# Fitting a minibinder to a tail fiber assembly protein

A tyrosine is the only aromatic residue at this site on a tail fiber assembly protein from Enterobacterales. It sits on a strand, with other strands, loops and helices completing the surface.

The target sequence: MKVIVYIENDNACVMSIAPGIDMSIEDIAARDVPEGCEWVVVDTKSLPSNKLQETWAIVDGTVVVDSAKMNAHLIAQAENKKAELLALFWSSTANWRLDMQLDDISDKDKENLKSWILWRKNVETVDTSSASEKNPAIFPEAPAD

The starting 64-residue minibinder: DLLEIAEELFEEFKDEIDRKFYFVFFNTSGPVRVYGNFKNEKERKEVEEFFRKEIEKRLAERKQ

Structure prediction before any mutation:
Amino acid sequence: MKVIVYIENDNACVMSIAPGIDMSIEDIAARDVPEGCEWVVVDTKSLPSNKLQETWAIVDGTVVVDSAKMNAHLIAQAENKKAELLALFWSSTANWRLDMQLDDISDKDKENLKSWILWRKNVETVDTSSASEKNPAIFPEAPAD
Amino acid sequence: DLLEIAEELFEEFKDEIDRKFYFVFFNTSGPVRVYGNFKNEKERKEVEEFFRKEIEKRLAERKQ
């Protein structure tokens, strides 16, 4: 199957054409791709296998993974993961933190809370801004139950 | 896959789509855009919103 890929505001967009249209795909691209946008017609089999359209660019008439876009994606993914893990700290320790405030926490639960606090501090130190394919962001595993 | 969903939607709604020009754009980082031979902008927006909802529904089903 053939599709049109075009770049609009540095974003790769894919135009999928309904079957039975009485126009060539090139004529559709010339009419409907926004003016000034670079575009190509490609077979879907030639599209990058990573399925991350936001990382795609057009180079020499082909669609490839752009390294800078891929790194930006990995940075955003690392930032989302960091935020998720910090939220997990608060949700997982809520009852222990309340018990501590009420001076009604068992020694075992206090020990668990301390290990989670150490883990949270380690998560906070992860530098997400340097994430790349060759140097991925690595997060510590949450404490075991 | 968005492309697989596009093919499914084109086949399922082929009888409801009686225009010669009907396009569904899939953009993983932005909204779905629809172009075609519509009578007016209101009709285009209604079709676009319908397909946007269908794509979101089918993406959610595939993640389960």
């Amino acid at each position: 199957m053939k599709v049109i890929v075009y770049i609009e505001n540095d974003n790769a967009c894919v135009m999928s054409i309904a079957p039975g249209i009485d126009m060539s795909i090139e004529d559709i691209a010339a009419r409907d791709v926004p003016e000034g946008c670079e575009w190509v017609v490609v077979d879907t089999k030639s599209l990058p296998s990573n399925k991350l359209q936001e990382t795609w660019a057009i180079v020499d008439g082909t669609v490839v993974v752009d390294s800078a876009k891929m790194n930006a994606h990995l940075i955003a993914q690392a930032e989302n993961k960091k935020a998720e893990l910090l939220a997990l700290f608060w949700s997982s320790t809520a009852n222990w933190r309340l018990d501590m405030q009420l001076d009604d926490i068992s020694d075992k639960d206090k020990e668990n809370l301390k290990s989670w606090i150490l883990w949270r501090k380690n998560v906070e130190t992860v530098d997400t801004s340097s994430a790349s394919e060759k140097n991925p962001a690595i997060f510590p595993e949450a404490p075991a139950d | 896959d968005l492309l697989e969903i596009a093919e499914e939607l084109f086949e399922e709604f082929k009888d409801e789509i009686d225009r010669k020009f009907y396009f569904v754009f899939f953009n993983t980082s932005g909204p779905v855009r629809v172009y075609g031979n519509f009578k007016n902008e209101k009709e285009r927006k209604e079709v676009e919103e319908f397909f946007r909802k269908e794509i979101e529904k089918r993406l959610a089903e595939r993640k389960q």

Every structure here is predicted, and every verdict on binding is calculated from those structures rather than measured. Each variant is built on the baseline, the best design so far, and compared with it. Mutated positions always belong to the binder, and the residues they contact belong to the target.

## 1. Positions 6 and 27

Helix residue A6 grazes target S16, and loop residue N27 lies lightly against A12, C13 and Q53. What follows from A to K at position 6 and N to L at position 27?

Predicted affinity falls. No reliable binding arrangement emerges, so neither mutation can be singled out.

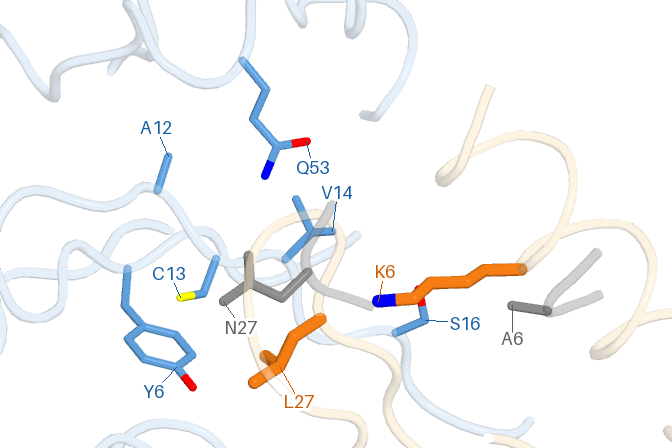
Mutations A to K at 6 and N to L at 27 near target C13, S16 and Q53, with old side chains gray, new ones orange and target residues blue. These views use one predicted model apiece and draw its polar contacts as dashes; a bond that most other predictions lack is treated as absent in the text.

## 2. Positions 7 and 23

Helix residue E7 rests on target M1, while F23, in the first strand, skims S16 and I17. How does the design fare with E to Q at position 7 and F to S at position 23?

Computed binding holds about level. Q7 keeps the M1 contact, S23 touches its surroundings only lightly, and binder Y35 now meets target D32. Neither the charge nor the ring seems to contribute much.

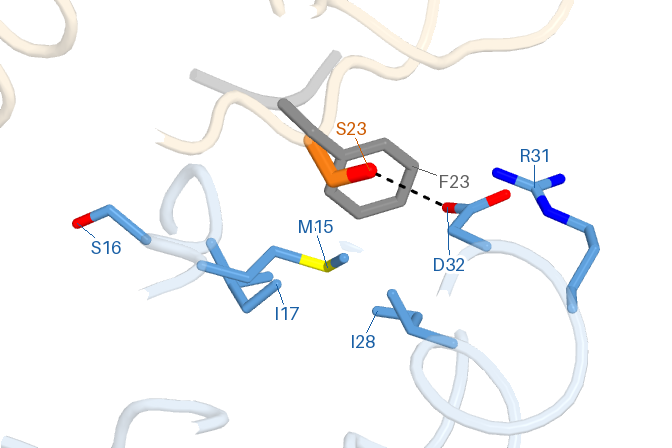
F to S at 23, near target M15, I17 and D32.

## 3. Positions 20 and 24

Helix residue K20 brushes target I21, and strand residue V24 brushes M15 and S16. What comes of K to A at position 20 and V to Y at position 24?

The variant underperforms in silico, and its placement is uncertain. Tyrosine may crowd the target's strand, but the lysine's removal could also matter.

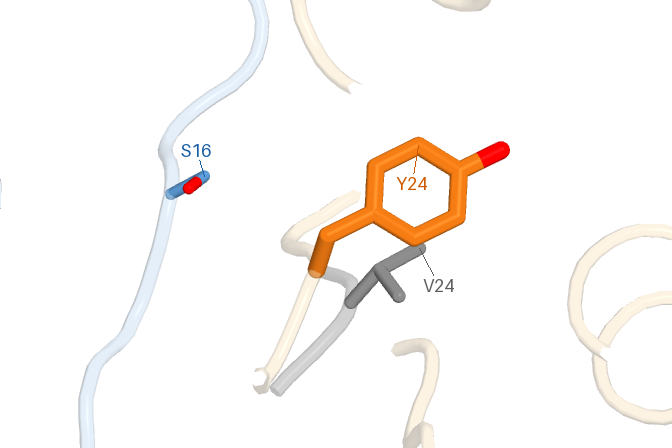
V to Y at 24, beside target S16.

## 4. Positions 6 and 21

A6 sits at the edge of target S16, and loop residue F21 only just reaches I21. What is the effect of A to T at position 6 and F to L at position 21?

Predicted affinity hardly moves. T6 stays marginal and L21 finds no lasting partner, so both side chains appear peripheral.

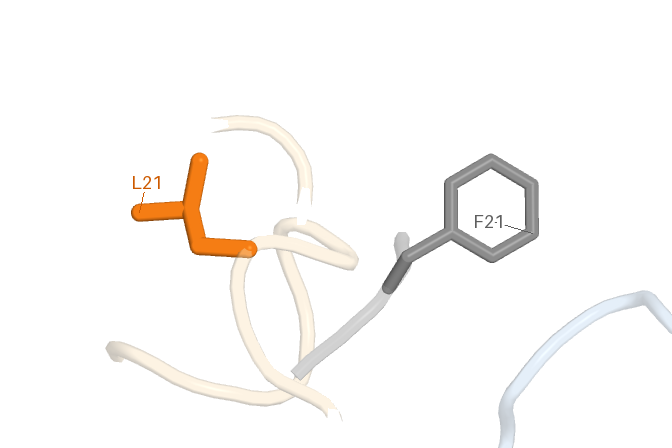
F to L at 21, with the old binder laid onto the new pose and no target residue close enough to draw.

## 5. Positions 23 and 25

Strand residue F23 makes glancing contact with target S16 and I17, as F25 does with V14 and M15. What happens with F to T at position 23 and F to H at position 25?

Computed binding goes up, and this becomes the baseline. T23 nestles against target M15, I17 and D32, hydrogen bonding to D32. H25 hydrogen bonds to target Y6 and lies against Y6, M15 and D32. Nearby, the backbones of binder F21 and Y22 bond to target R31 and A18, and binder N27 settles on C13.

Both new side chains combine a packing surface with a polar group, which plausibly suits this mixed patch better than phenylalanine does. Their separate shares are unknown.

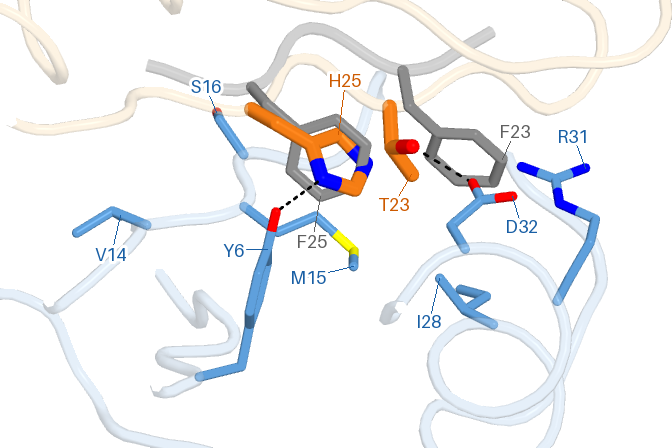
F to T at 23 and F to H at 25, near target Y6, M15 and D32.

## 6. Positions 24 and 26

V24 and F26 pair through their backbones with target S16 and V14, and the F26 backbone also bonds to Q53. Where do V to T at position 24 and F to Y at position 26 lead?

Predicted affinity falls sharply, leaving no trustworthy model of the complex. Each mutation adds a hydroxyl along the paired strand, perhaps where it cannot find a partner.

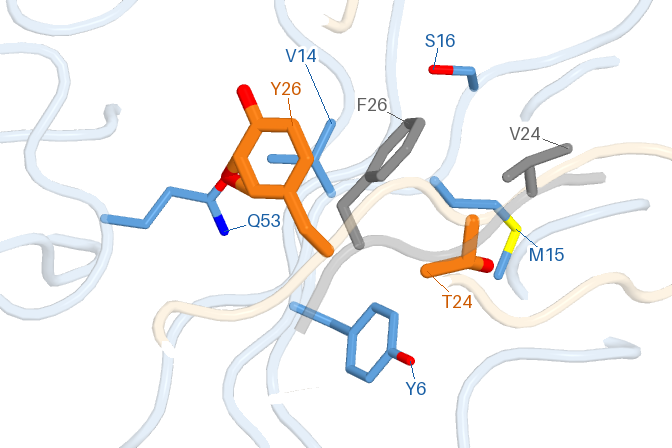
V to T at 24 and F to Y at 26, near target V14, S16 and Q53.

## 7. Positions 23 and 28

T23 contacts target M15 and I17 and bonds to D32, while loop residue T28 leans on Q53 and E54. What results from T to V at position 23 and T to A at position 28?

The variant comes out behind in the prediction. V23 retains M15 and I17 but has no hydroxyl for D32, and A28 reaches only Q53. The binder also loses its F21 bond to target R31, its R33 bond to Y6 and its H25 contact with D32. The missing hydroxyl is a likely cause, though the smaller alanine may contribute.

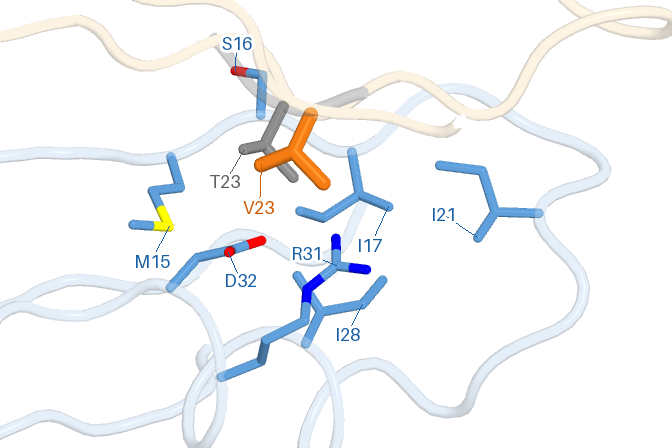
T to V at 23, near target M15, I17 and D32.

## 8. Positions 2 and 26

L2, at the start of the helix, has no consistent target contact, and F26 bonds through its backbone to target V14 and Q53. What do L to P at position 2 and F to L at position 26 bring?

Predicted affinity rises, and both mutations carry forward. P2 stays clear of the target and L26 makes the same backbone bonds, so the contacts do not explain the gain.

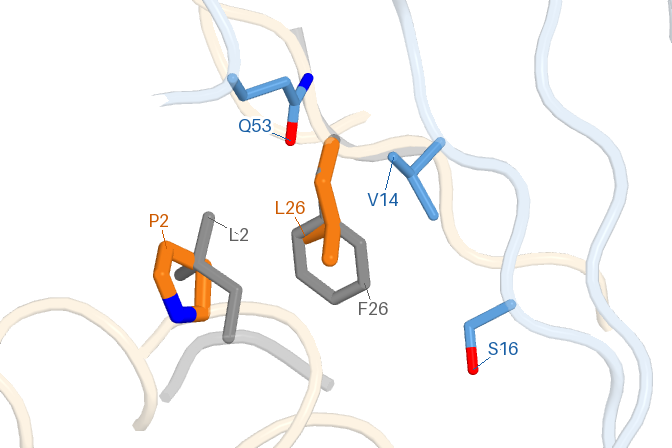
L to P at 2 and F to L at 26, with target V14, S16 and Q53.

## 9. Positions 23 and 26

T23 lies against target M15 and bonds to D32, while the L26 backbone holds V14 and Q53. What happens with T to S at position 23 and L to F at position 26?

Computed binding goes down. S23 merely grazes its neighbors, and F26 keeps V14 and touches S16 but loses the Q53 bond. The binder's backbone bonds to target R31 and A18 also disappear. Threonine's methyl may help position its hydroxyl, although restoring phenylalanine could itself account for the drop.

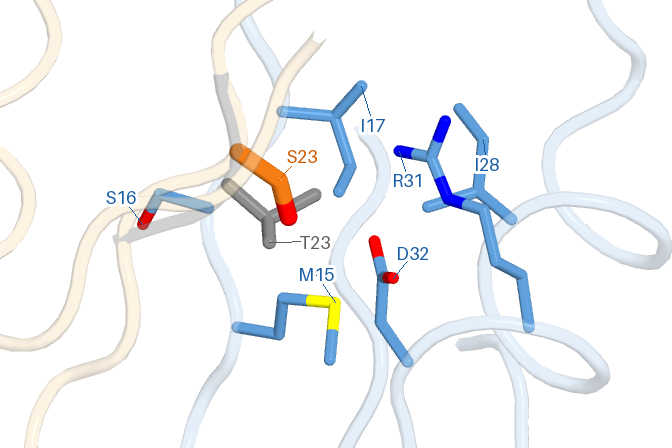
T to S at 23, near target M15, I17 and D32.

## 10. Positions 25 and 33

H25 and the second strand's R33 both hydrogen bond to target Y6. H25 also contacts M15 and D32, and R33 forms a salt bridge with E8. How do H to N at position 25 and R to N at position 33 play out?

The variant falls far behind in the prediction, with no dependable pose. Asparagine can hydrogen bond, but it lacks histidine's ring and arginine's reach and charge. Probably at least one of these features is important.

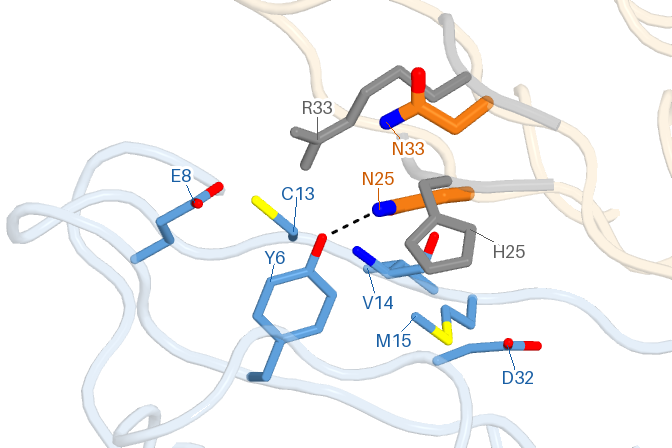
H to N at 25 and R to N at 33, near target Y6, E8 and D32.

## 11. Positions 3 and 21

Helix residue L3 sits against target V14 and T44. F21 contacts I21 and bonds through its backbone to R31. What follows from L to K at position 3 and F to Y at position 21?

Predicted affinity falls steeply. K3 trades its contacts for target L47, and binder Y35 loses D32. Y21 keeps its predecessor's contacts and adds target D22. Suspicion therefore rests on lysine, whose charge is a poor match for the surface around V14.

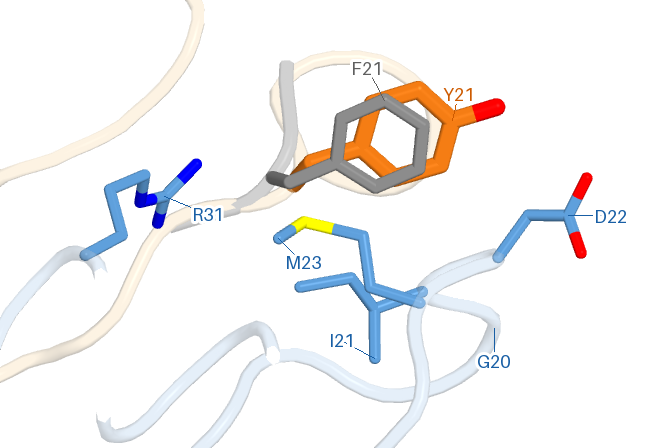
F to Y at 21, near target I21, D22 and R31.

## 12. Positions 3 and 26

L3 covers target V14 and T44, and the L26 backbone bonds to V14 and Q53. What comes of L to F at position 3 and L to P at position 26?

The variant underperforms by a wide margin in silico, and the binder shifts. F3 reaches target V14, L47 and W56, but P26 loses both backbone bonds, and binder T23 lets go of D32. Proline has no amide hydrogen to donate, which probably breaks the strand pairing. The bulkier F3 may add to the displacement.

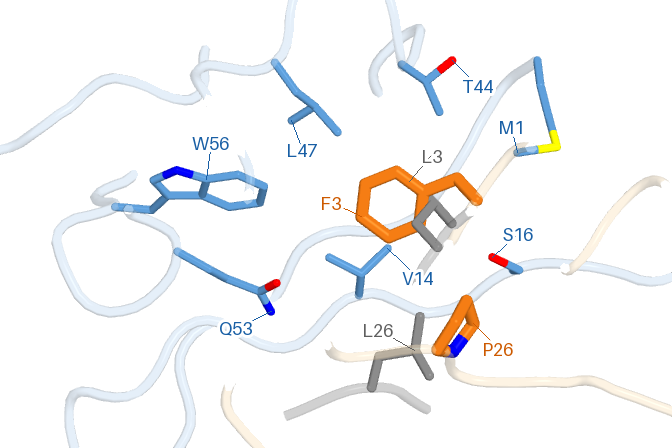
L to F at 3 and L to P at 26, near target V14, L47, Q53 and W56.

## 13. Positions 28 and 35

T28 rests against target Q53 and E54, and Y35, in the second strand, against D32. What is the effect of T to P at position 28 and Y to K at position 35?

This variant comes out ahead in the prediction and becomes the baseline. P28 adds contact with target N11, to which binder S29 now hydrogen bonds. K35 stays against target D32 and bonds to its backbone. Proline may steady the loop, and lysine may suit the acidic neighbor; either could supply the gain.

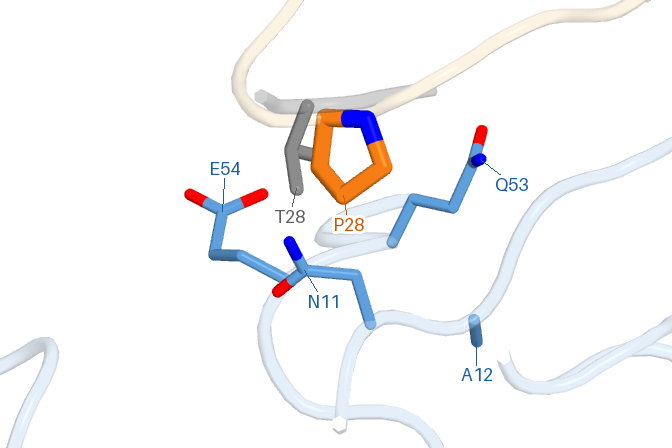
T to P at 28, near target N11, Q53 and E54.

## 14. Positions 7 and 10

On the helix, E7 touches target M1 and F10 spans S16, I17, A18 and P19. How does the design fare with E to Y at position 7 and F to M at position 10?

Computed binding goes down. Y7 still meets target M1, but binder M10 misses P19, and the S29 bond to target N11 is gone. A flat ring may cover this stretch better than flexible methionine, though the tyrosine's role is unresolved.

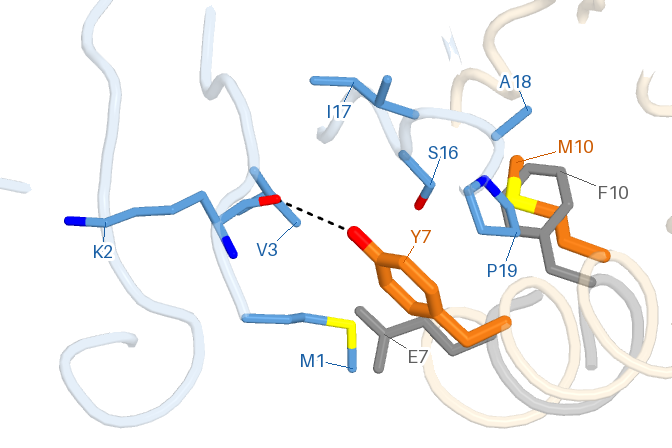
E to Y at 7 and F to M at 10, near target M1, S16, A18 and P19.

## 15. Positions 21 and 24

F21 contacts target I21 and bonds to R31, while V24 pairs with S16. What results from F to Y at position 21 and V to A at position 24?

The prediction is essentially a tie. Those contacts all persist, binder L3 gains target S16, and binder S29 loses its N11 bond. Since tyrosine is tolerated here, the lysine at position 3 looks more responsible for the drop in variant 11.

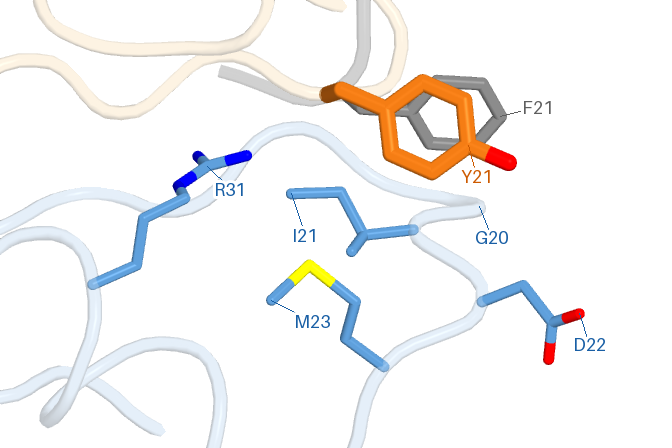
F to Y at 21, beside target G20, I21 and R31.

## 16. Positions 25 and 28

H25 bonds to target Y6 and contacts M15 and D32, while P28 meets N11, Q53 and E54. Where do H to Y at position 25 and P to T at position 28 lead?

Predicted affinity falls a long way. Y25 loses target Y6, and the strand slips by two residues: binder V24, L26 and T28 now pair with target A18, S16 and V14. Earlier baselines hold the original alignment with T28, so the likelier cause is a tyrosine too large for histidine's place.

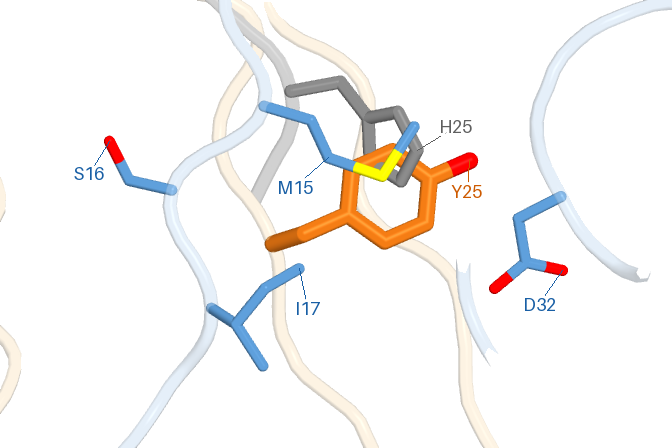
H to Y at 25, with the old binder laid onto the new pose, near target M15, I17 and D32.

## 17. Positions 21 and 22

In the loop before the first strand, F21 touches target I21, and the backbones of F21 and Y22 bond to R31 and A18. What happens with F to G at position 21 and Y to V at position 22?

The variant outperforms the baseline in silico and replaces it. Both backbone bonds survive, although the contact with target I21 and binder S29's bond to N11 go. Binder D18 now bonds to the backbone of target G20, and binder N37 to R31. Smaller side chains may let the loop settle more comfortably.

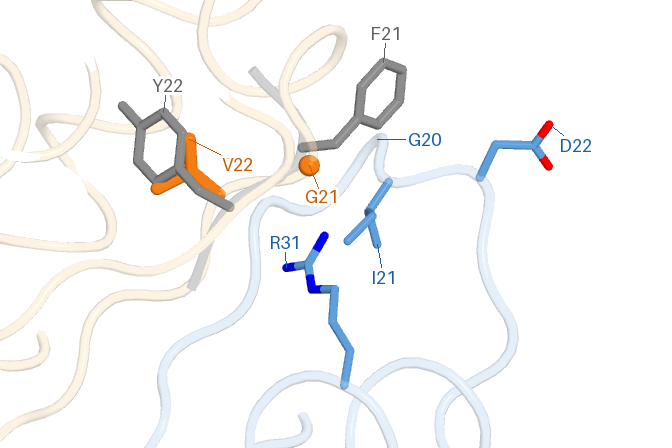
F to G at 21 and Y to V at 22, near target G20, I21 and R31.

## 18. Positions 7 and 27

E7 lies against target M1, and N27 against C13. What do E to Q at position 7 and N to G at position 27 bring?

Computed binding is about unchanged. Q7 again keeps M1, while G27 only skims target A12, C13 and Q53. The asparagine's contact appears dispensable.

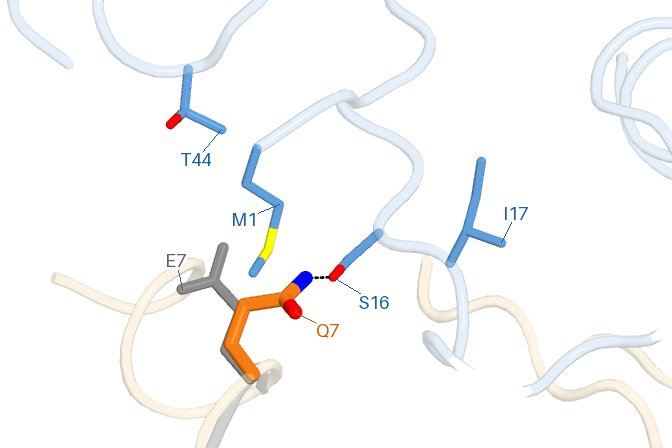
E to Q at 7, near target M1.

## 19. Positions 20 and 28

K20 just reaches target R31, and P28 sits on Q53 and E54. What follows from K to H at position 20 and P to I at position 28?

Predicted affinity stays much the same. H20 and I28 reproduce those contacts. Binder D18 and N37 lose their bonds to the target at no evident cost, which casts doubt on those bonds as the source of variant 17's gain.

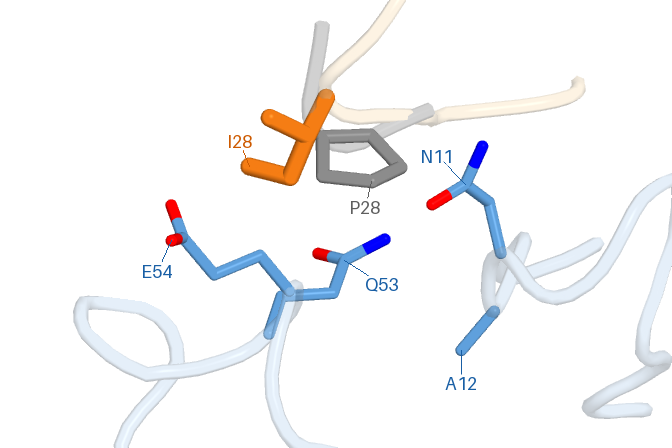
P to I at 28, near target N11, Q53 and E54.

## What the target asks of a binder

Variant 17 is the best design overall, far ahead of the start in predicted binding and with a confidently modelled interface. It carries P2, G21, V22, T23, H25, L26, P28 and K35.

Its sequence: DPLEIAEELFEEFKDEIDRKGVTVHLNPSGPVRVKGNFKNEKERKEVEEFFRKEIEKRLAERKQ

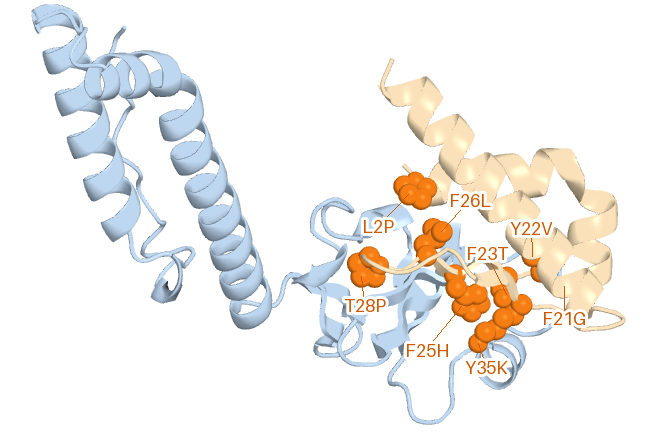
The final complex, with the target pale blue, the binder pale orange and side chains that differ from the start as orange spheres.

The predictions favor a binder whose backbone at positions 22, 24 and 26 pairs with target A18, S16 and V14. Valine or alanine serves at 24, and leucine at 26. Along that strand, they favor threonine at 23 for target M15, I17 and D32, and histidine at 25 for target Y6. Long, positive side chains at 33 and 35 complement target E8 and D32.

On the helix, the favored residues are nonpolar: leucine at 3 against target V14 and T44, and phenylalanine at 10 across S16 to P19. The loops are more permissive, with small residues at 21 and 22 and proline or isoleucine at 28 doing well.

Because mutations come in pairs, the cautions are inferences. The predictions discourage proline at 26, tyrosine at 24, 25 or 26, lysine at 3, and replacements at 23, 25 or 33 that give up the hydrogen bonds to target D32 and Y6.